User: The target is a thioesterase domain-containing protein from Novosphingobium malaysiense, and the binder is a nanobody.
Target sequence: MADKGNNALLGIRYHAHSPEWIELAMPWSEAFVDDPAAGSMATGAIMTLLDNTAGTSIYLQRGGFLPQVTLDLRADYLRPAKPRSTIICRSECFKWNASTALTRGIAYDETPEDPVCHVTATFMLL
Starting nanobody: QVQLQESGGGLVQPGGSLRLSCAASGTTSGINNMGWYRQAPGKERELVASIVMGIFTGYAESVEGRFTISRDNVKNTLYLQMNSLKPEDTAMYYCRDFPSKSWGQGTQVTVSS
Every structure and binding outcome discussed here is computed by a prediction model, not measured. Residue numbers simply count along each chain as shown. The starting nanobody is the first reference. One candidate has two replacements, M to V at position 53 in CDR2 and F to Y at position 98 in CDR3. How does it fare?

Expert: The modelled interaction gets much weaker, so the reference stays as it is. In the reference, the binder's M53 rests against the target's F65, and its F98 covers the target's P19. In the candidate, neither new side chain has a placement the model trusts. V is smaller than M, and Y adds a polar hydroxyl to the ring, but the two changes came together, so the loss can't be assigned to either.

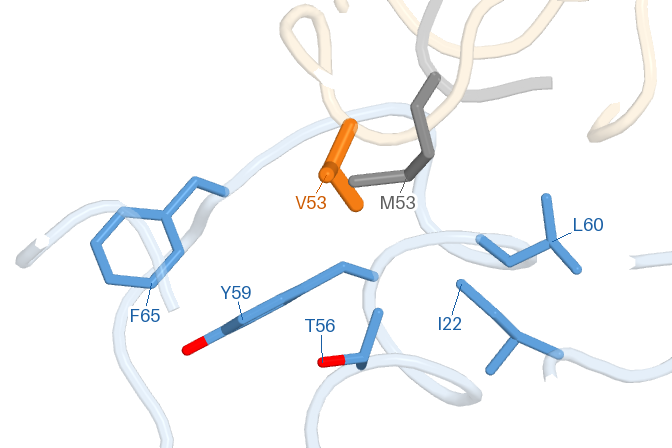
M to V at binder position 53, with the old side chain in gray, the new one in orange and target residues I22, T56, Y59, L60 and F65 in blue. Here and below, any dashes link polar atoms that lie close in one sampled model; a bond that most other predictions lack is treated as absent in the text.

User: Next, N to E at position 33 in CDR1, together with G to N at position 58 in CDR2. What happens?

Expert: This candidate is also predicted to bind much more weakly, and the reference is kept. The binder's N33 lies against the target's L60, and its side chain hydrogen-bonds to that residue's backbone. G58 only grazes the target's H17. Neither E33 nor N58 is placed with confidence. A negative charge beside a greasy leucine is a plausible problem, though this pair can't separate it from the change at 58.

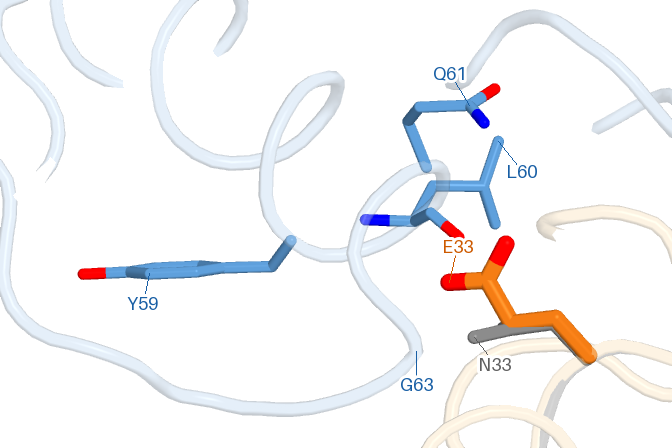
N to E at binder position 33, laid onto the earlier design's pose, near target residues Y59, L60, Q61 and G63.

User: What if position 58 alone changes, from G to K?

Expert: The modelled interaction gets stronger, and K58 is carried forward into a new reference. Glycine has no side chain to offer, so it made only slight contact with the target's H17. The lysine lies along H17 and hydrogen-bonds to its backbone. Since this is the only replacement, the gain belongs to it, probably because a long, polar side chain can make contacts that glycine cannot.

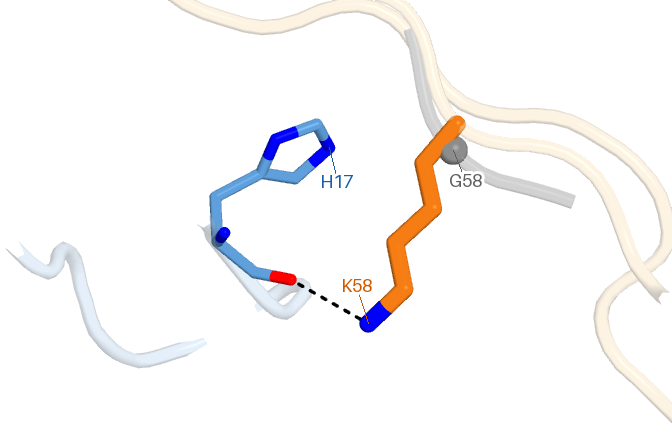
G to K at binder position 58, beside target residue H17.

User: With K58 in place, try N to K at position 33, on its own.

Expert: The prediction drops sharply, and the reference keeps N33. The asparagine had both a hydrogen bond to the backbone of the target's L60 and contact with the leucine itself. The model has no reliable position for K33. Here the change is isolated: lysine does not replace asparagine at this site. A likely reason is that a full charge is poorly suited to a spot next to L60, where a neutral polar group was accepted.

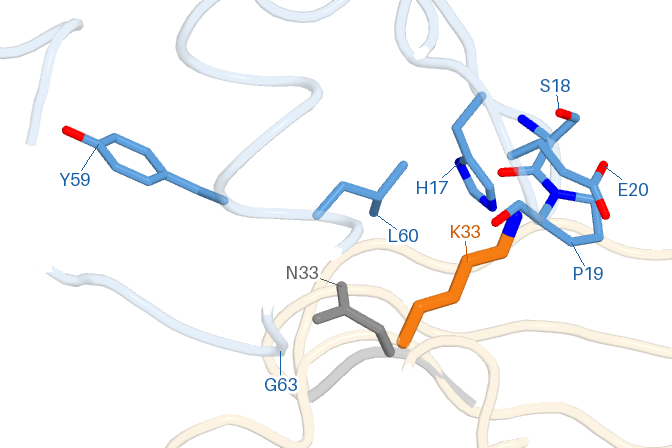
N to K at binder position 33, laid onto the earlier design's pose, with target residues H17, S18, P19, E20, Y59, L60 and G63.

User: Now a single replacement in CDR3, F to L at position 98. Both are hydrophobic. Does that matter?

Expert: It matters a great deal in the model: the interaction becomes much weaker, and F98 stays. L98 still reaches the target's P19, the same residue F98 covers, so the list of contacts doesn't explain the size of the drop. One inference is that the flat aromatic ring covers the proline better than a branched aliphatic chain does.

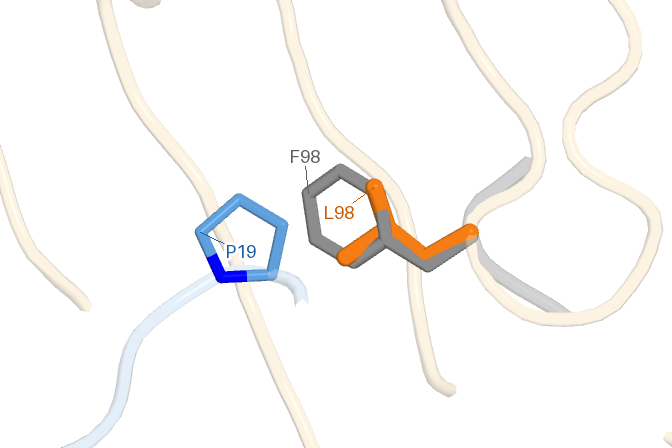
F to L at binder position 98, against target residue P19.

User: Then consider K to Y at position 58 with F to Y at position 98.

Expert: Again the modelled interaction is much weaker, and both original residues remain in the reference. K58 had its hydrogen bond to the backbone of the target's H17, and F98 its contact with P19. Both tyrosines are left without a dependable position. Two established contacts are disturbed at once, so this candidate doesn't show which replacement does more harm.

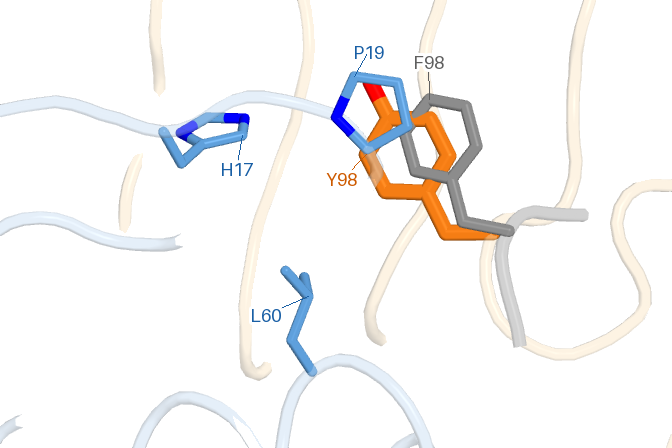
F to Y at binder position 98, with target residues H17, P19 and L60.

User: Back to CDR1: S to G at position 29, alone.

Expert: The predicted binding is essentially unchanged, so the reference is not updated. S29 lies against the target's G63, and its side chain hydrogen-bonds to the G63 backbone. Glycine, with no side chain, loses that bond and keeps only a passing contact. The model evidently gives this serine little weight, which leaves position 29 open to other residues.

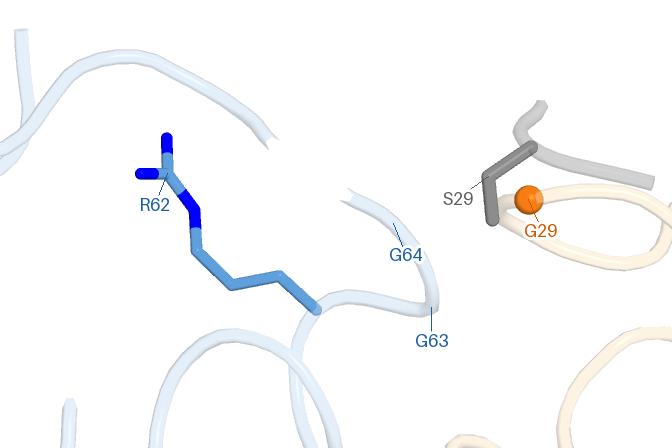
S to G at binder position 29, near target residues R62, G63 and G64.

User: How about two CDR2 replacements, S to N at position 50 and F to H at position 56?

Expert: The outcome is much weaker binding in the model, and the reference holds. At first sight the contacts look healthy. N50 keeps the hydrogen bond that S50 made to the target's H17. H56 still lies against the target's Y14, as F56 did, and its backbone gains a hydrogen bond to H17. Elsewhere, however, the backbone of the binder's P99 loses its hydrogen bond to the target's Q61. That loss may contribute, but the contacts don't fully account for so large a fall, and neither replacement can be blamed alone.

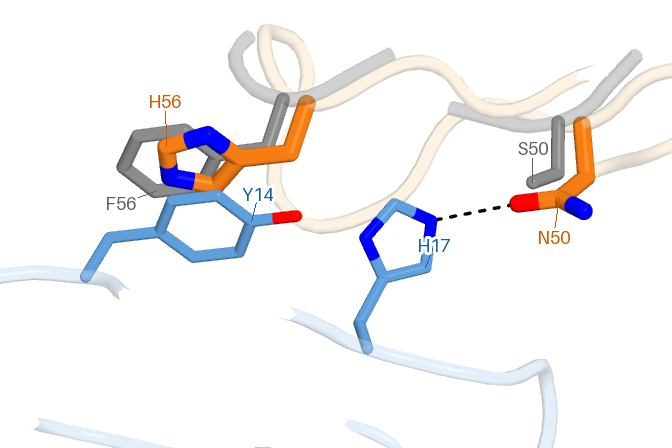
S to N at binder position 50 and F to H at binder position 56, with target residues Y14 and H17.

User: Now S to Y at position 29, paired with T to V at position 57 in CDR2.

Expert: No real change is predicted, so S29 and T57 stay in the reference. Y29 gives up the serine's hydrogen bond to the G63 backbone but spreads over the target's G63, G64 and L66. V57 makes only faint contact with the target's Y14 and H17, where T57 had touched H17 just as lightly. Perhaps the tyrosine's broader contact offsets the lost hydrogen bond, but with two replacements that is only a possibility.

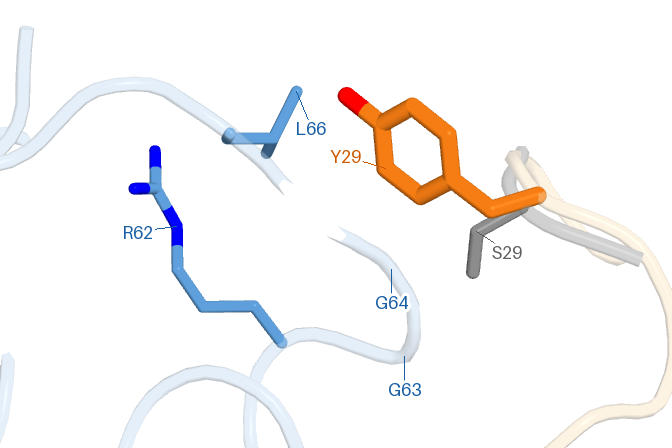
S to Y at binder position 29, near target residues R62, G63, G64 and L66.

User: What does F to M at position 56 do by itself?

Expert: It makes the modelled interaction much weaker, and F56 is retained. The phenylalanine sits on the target's Y14; the model cannot place the methionine there reliably. Both side chains are hydrophobic, so greasiness alone seems insufficient. The likelier difference is the aromatic ring, which can lie against the tyrosine in a way a flexible chain cannot.

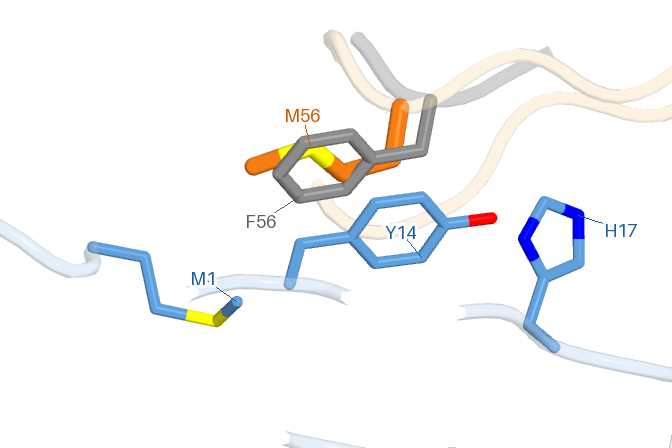
F to M at binder position 56, with target residues M1, Y14 and H17.

User: Try S to Y at position 29 again, this time with I to R at position 55 in CDR2.

Expert: This candidate is predicted to bind more strongly, and Y29 and R55 both enter the reference. Y29 rests on the target's G63, without the hydrogen bond that S29 had. Position 55 has no lasting contact with the target either before or after. The contacts therefore don't explain the improvement. Y29 brought no clear gain when paired with V57, which hints that R55 may help, but R55 was never tested alone.

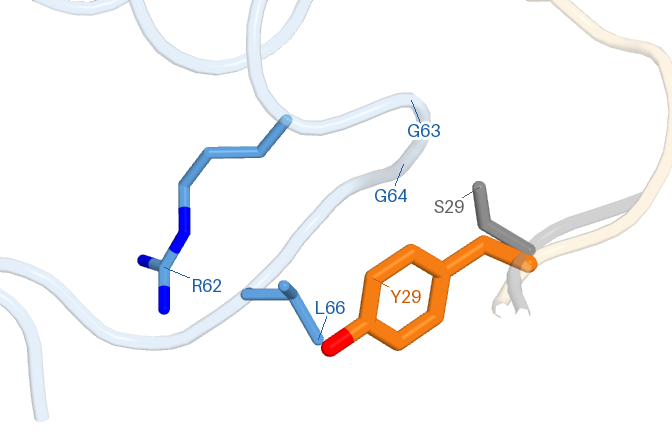
S to Y at binder position 29, near target residues R62, G63, G64 and L66.

User: From that reference, take Y to T at position 29 and P to R at position 99 in CDR3.

Expert: The modelled interaction gets weaker, so Y29 and P99 remain. T29 actually gains a side-chain hydrogen bond to the backbone of the target's G63 and still lies against it. The change at 99 looks less favorable: P99 had a backbone hydrogen bond to the target's Q61 and contact with G63, and both are gone. R99 lies against Q61 and R62 instead. Two positively charged arginines side by side may be unwelcome, though the pair of replacements leaves the cause unproven.

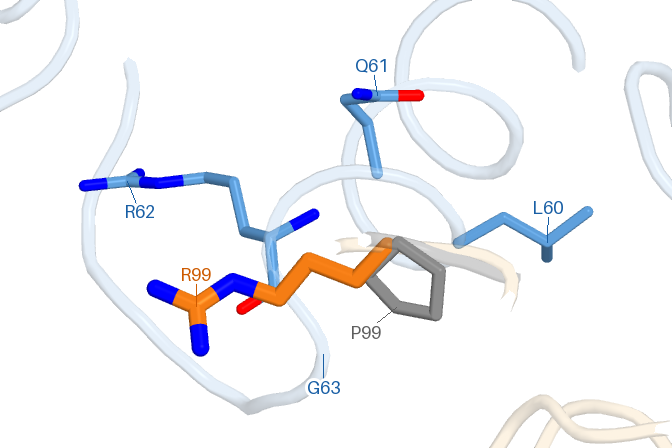
P to R at binder position 99, with target residues L60, Q61, R62 and G63.

User: Next, leucine at two aromatic positions: F to L at 56 and F to L at 98.

Expert: Binding is predicted to be much weaker, and both phenylalanines stay. They had covered the target's Y14 and P19 respectively, and neither leucine is positioned with any certainty. L98 already did badly alone, so it may account for much of this result. What L56 adds can't be separated, although the outcome is consistent with both sites preferring a ring.

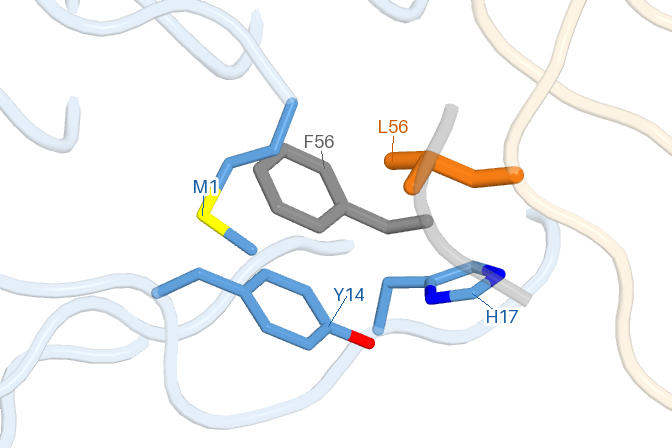
F to L at binder position 56, with target residues M1, Y14 and H17.

User: And F to Y at position 56 with R to Y at position 96 in CDR3?

Expert: The model predicts weaker binding, though not the steep fall seen with some candidates, and the reference is unchanged. Y56 keeps its place against the target's Y14. R96 had only a light contact with the target's E20, and Y96 has no stable contact at all. The backbone hydrogen bond from P99 to the target's Q61 also disappears. Losing a positive charge near an acidic residue is one plausible cost, but the added hydroxyl at position 56 can't be ruled out.

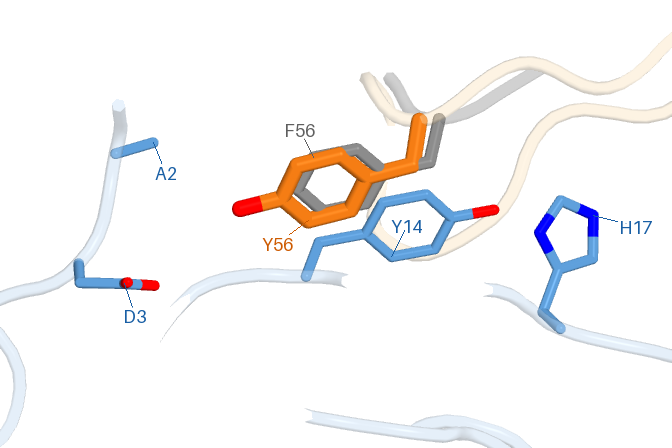
F to Y at binder position 56, with target residues A2, D3, Y14 and H17.

User: Now Y to R at position 29, combined with M to F at position 53.

Expert: The modelled interaction gets stronger, and R29 and F53 are both carried forward. R29 hydrogen-bonds through its side chain to the backbone of the target's R62 and rests on G63 and L66. M53 had touched the target's T56 and F65; F53 reaches M1, I22, T56, Y59, L60 and F65. There is a price, since N32 and N33 lose their side-chain hydrogen bonds to the backbones of the target's G63 and L60. The broad hydrophobic contact of F53 probably helps outweigh that, but the share due to each replacement is unknown.

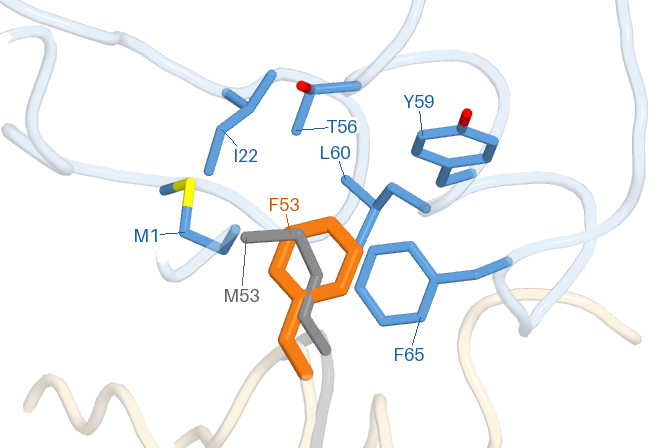
M to F at binder position 53, among target residues M1, I22, T56, Y59, L60 and F65.

User: What if both CDR1 sites become acidic, R to D at 29 and N to D at 33?

Expert: The prediction is much weaker binding, and R29 and N33 remain. D29 loses the hydrogen bond to the R62 backbone and the contact with L66, and merely skims the target's G63 and G64. D33 still lies against the target's L60, as N33 did. The shorter, oppositely charged D29 clearly makes less contact than the arginine. Whether it or the new charge at 33 costs more remains open.

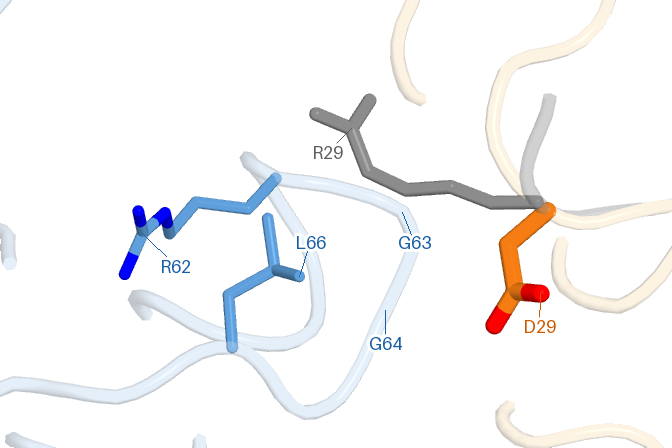
R to D at binder position 29, near target residues R62, G63, G64 and L66.

User: Then K to Y at position 58, by itself this time.

Expert: The modelled interaction weakens, and K58 stays. The lysine's hydrogen bond to the backbone of the target's H17 is lost, and Y58 touches that histidine only lightly. R29 also loses its contact with the target's L66. With one replacement, the result can be read directly: tyrosine is a poorer choice than lysine here, probably because it doesn't recover the lysine's polar contact.

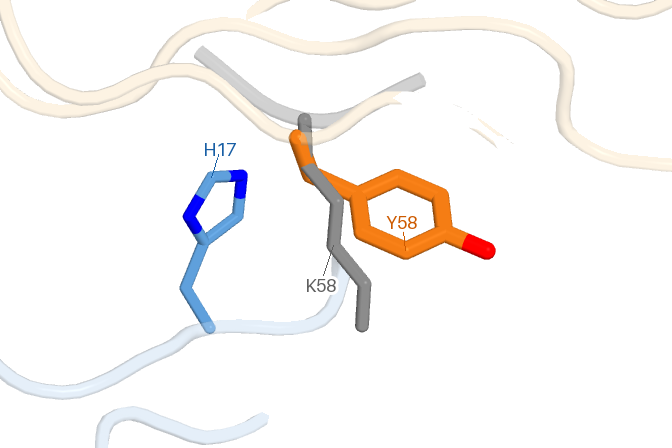
K to Y at binder position 58, beside target residue H17.

User: Could F98 become a lysine, F to K, with nothing else altered?

Expert: It lowers the predicted binding, and F98 is kept. K98 swaps the ring's contact with the target's P19 for a side-chain hydrogen bond to the P19 backbone. The binder's I31 gains contacts with the target's Y59, G63 and G64, but R29 loses L66, and F53 loses I22 and Y59. The new hydrogen bond evidently doesn't compensate, perhaps because a charged chain covers the proline less well than an aromatic ring.

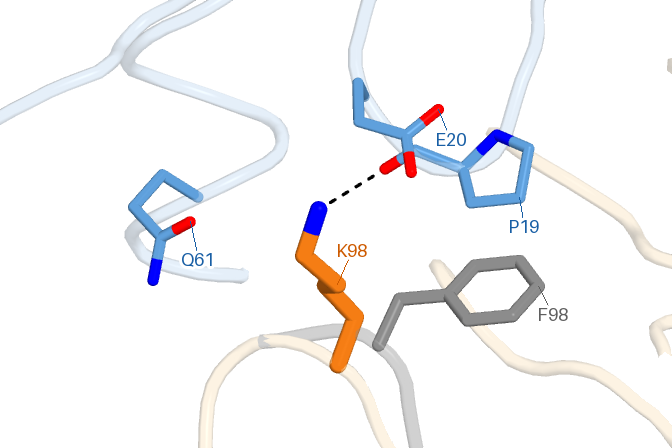
F to K at binder position 98, with target residues P19, E20 and Q61.

User: What about S to Y at position 50 with F to A at position 98?

Expert: Much weaker binding is predicted, and the reference stands. S50 is small and hydrogen-bonds to the target's H17, while F98 covers P19. Neither Y50 nor A98 is placed convincingly. Tyrosine is far bulkier than serine, and alanine removes the ring altogether, so either change could be harmful; the candidate doesn't say which dominates.

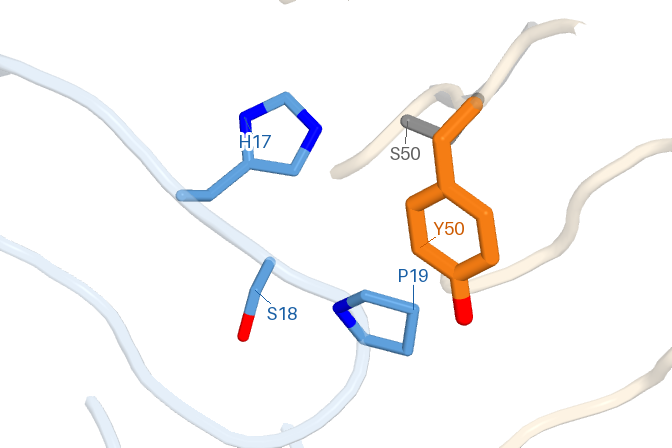
S to Y at binder position 50, near target residues H17, S18 and P19.

User: Which design is the best overall, and what separates it from the start?

Expert: It is the reference established with R29 and F53. It differs from the starting nanobody by four replacements: S to R at position 29, M to F at 53, I to R at 55 and G to K at 58. Its modelled interaction is far stronger than the start's, and its interface is predicted with confidence, though whether it really binds is unknown.
Best design: QVQLQESGGGLVQPGGSLRLSCAASGTTRGINNMGWYRQAPGKERELVASIVFGRFTKYAESVEGRFTISRDNVKNTLYLQMNSLKPEDTAMYYCRDFPSKSWGQGTQVTVSS

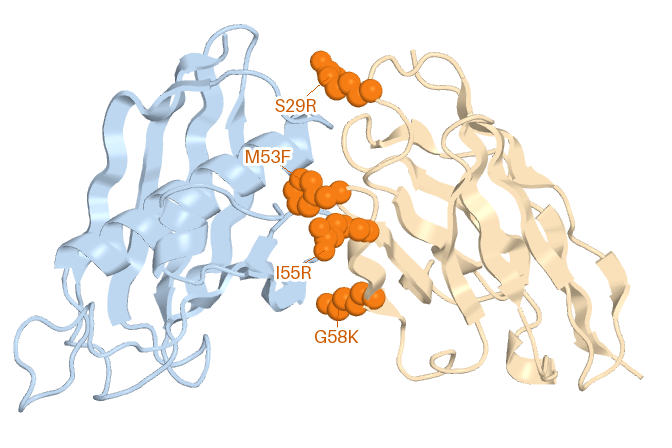
The whole complex of the final design, with the target in pale blue, the nanobody in pale orange and the side chains that differ from the start as orange spheres.

User: So what does this target want from a binder?

Expert: The predictions favor an aromatic, mostly hydrophobic core with a few well-placed polar contacts around it.

At position 98, keep phenylalanine against the target's P19. Leucine and lysine each weaken the prediction when tested alone; tyrosine and alanine appear only in failing pairs. At 56, phenylalanine against the target's M1 and Y14 is favored. Methionine alone is much worse, while the verdicts on tyrosine, histidine and leucine are blurred by companion changes. At 53, a large aromatic residue looks promising because it reaches a broad hydrophobic patch, including the target's Y59, L60 and F65, but its gain came together with R29.

At 58, a long side chain that can hydrogen-bond to the backbone of the target's H17 is best supported: lysine beats both glycine and tyrosine in isolated comparisons. At 33, keep the neutral asparagine beside the target's L60. Lysine alone fails badly, and the acidic versions fail in pairs. At 50, the small serine bonded to H17 is the safe choice, since its alternatives were never tested alone.

Position 29 is tolerant. Serine and glycine score alike, and arginine, which bonds to the R62 backbone, appears in the best design; aspartate belongs to a failing pair. P99 is worth keeping for its backbone hydrogen bond to the target's Q61, though arginine there was tested only alongside another change. The benefit of R55 remains unexplained by contacts.

Above all, the predictions advise against trading the rings at 56 and 98 for flexible chains, or putting a charge at 33. A surviving contact is no guarantee either: L98 still touches P19, yet its predicted binding falls sharply.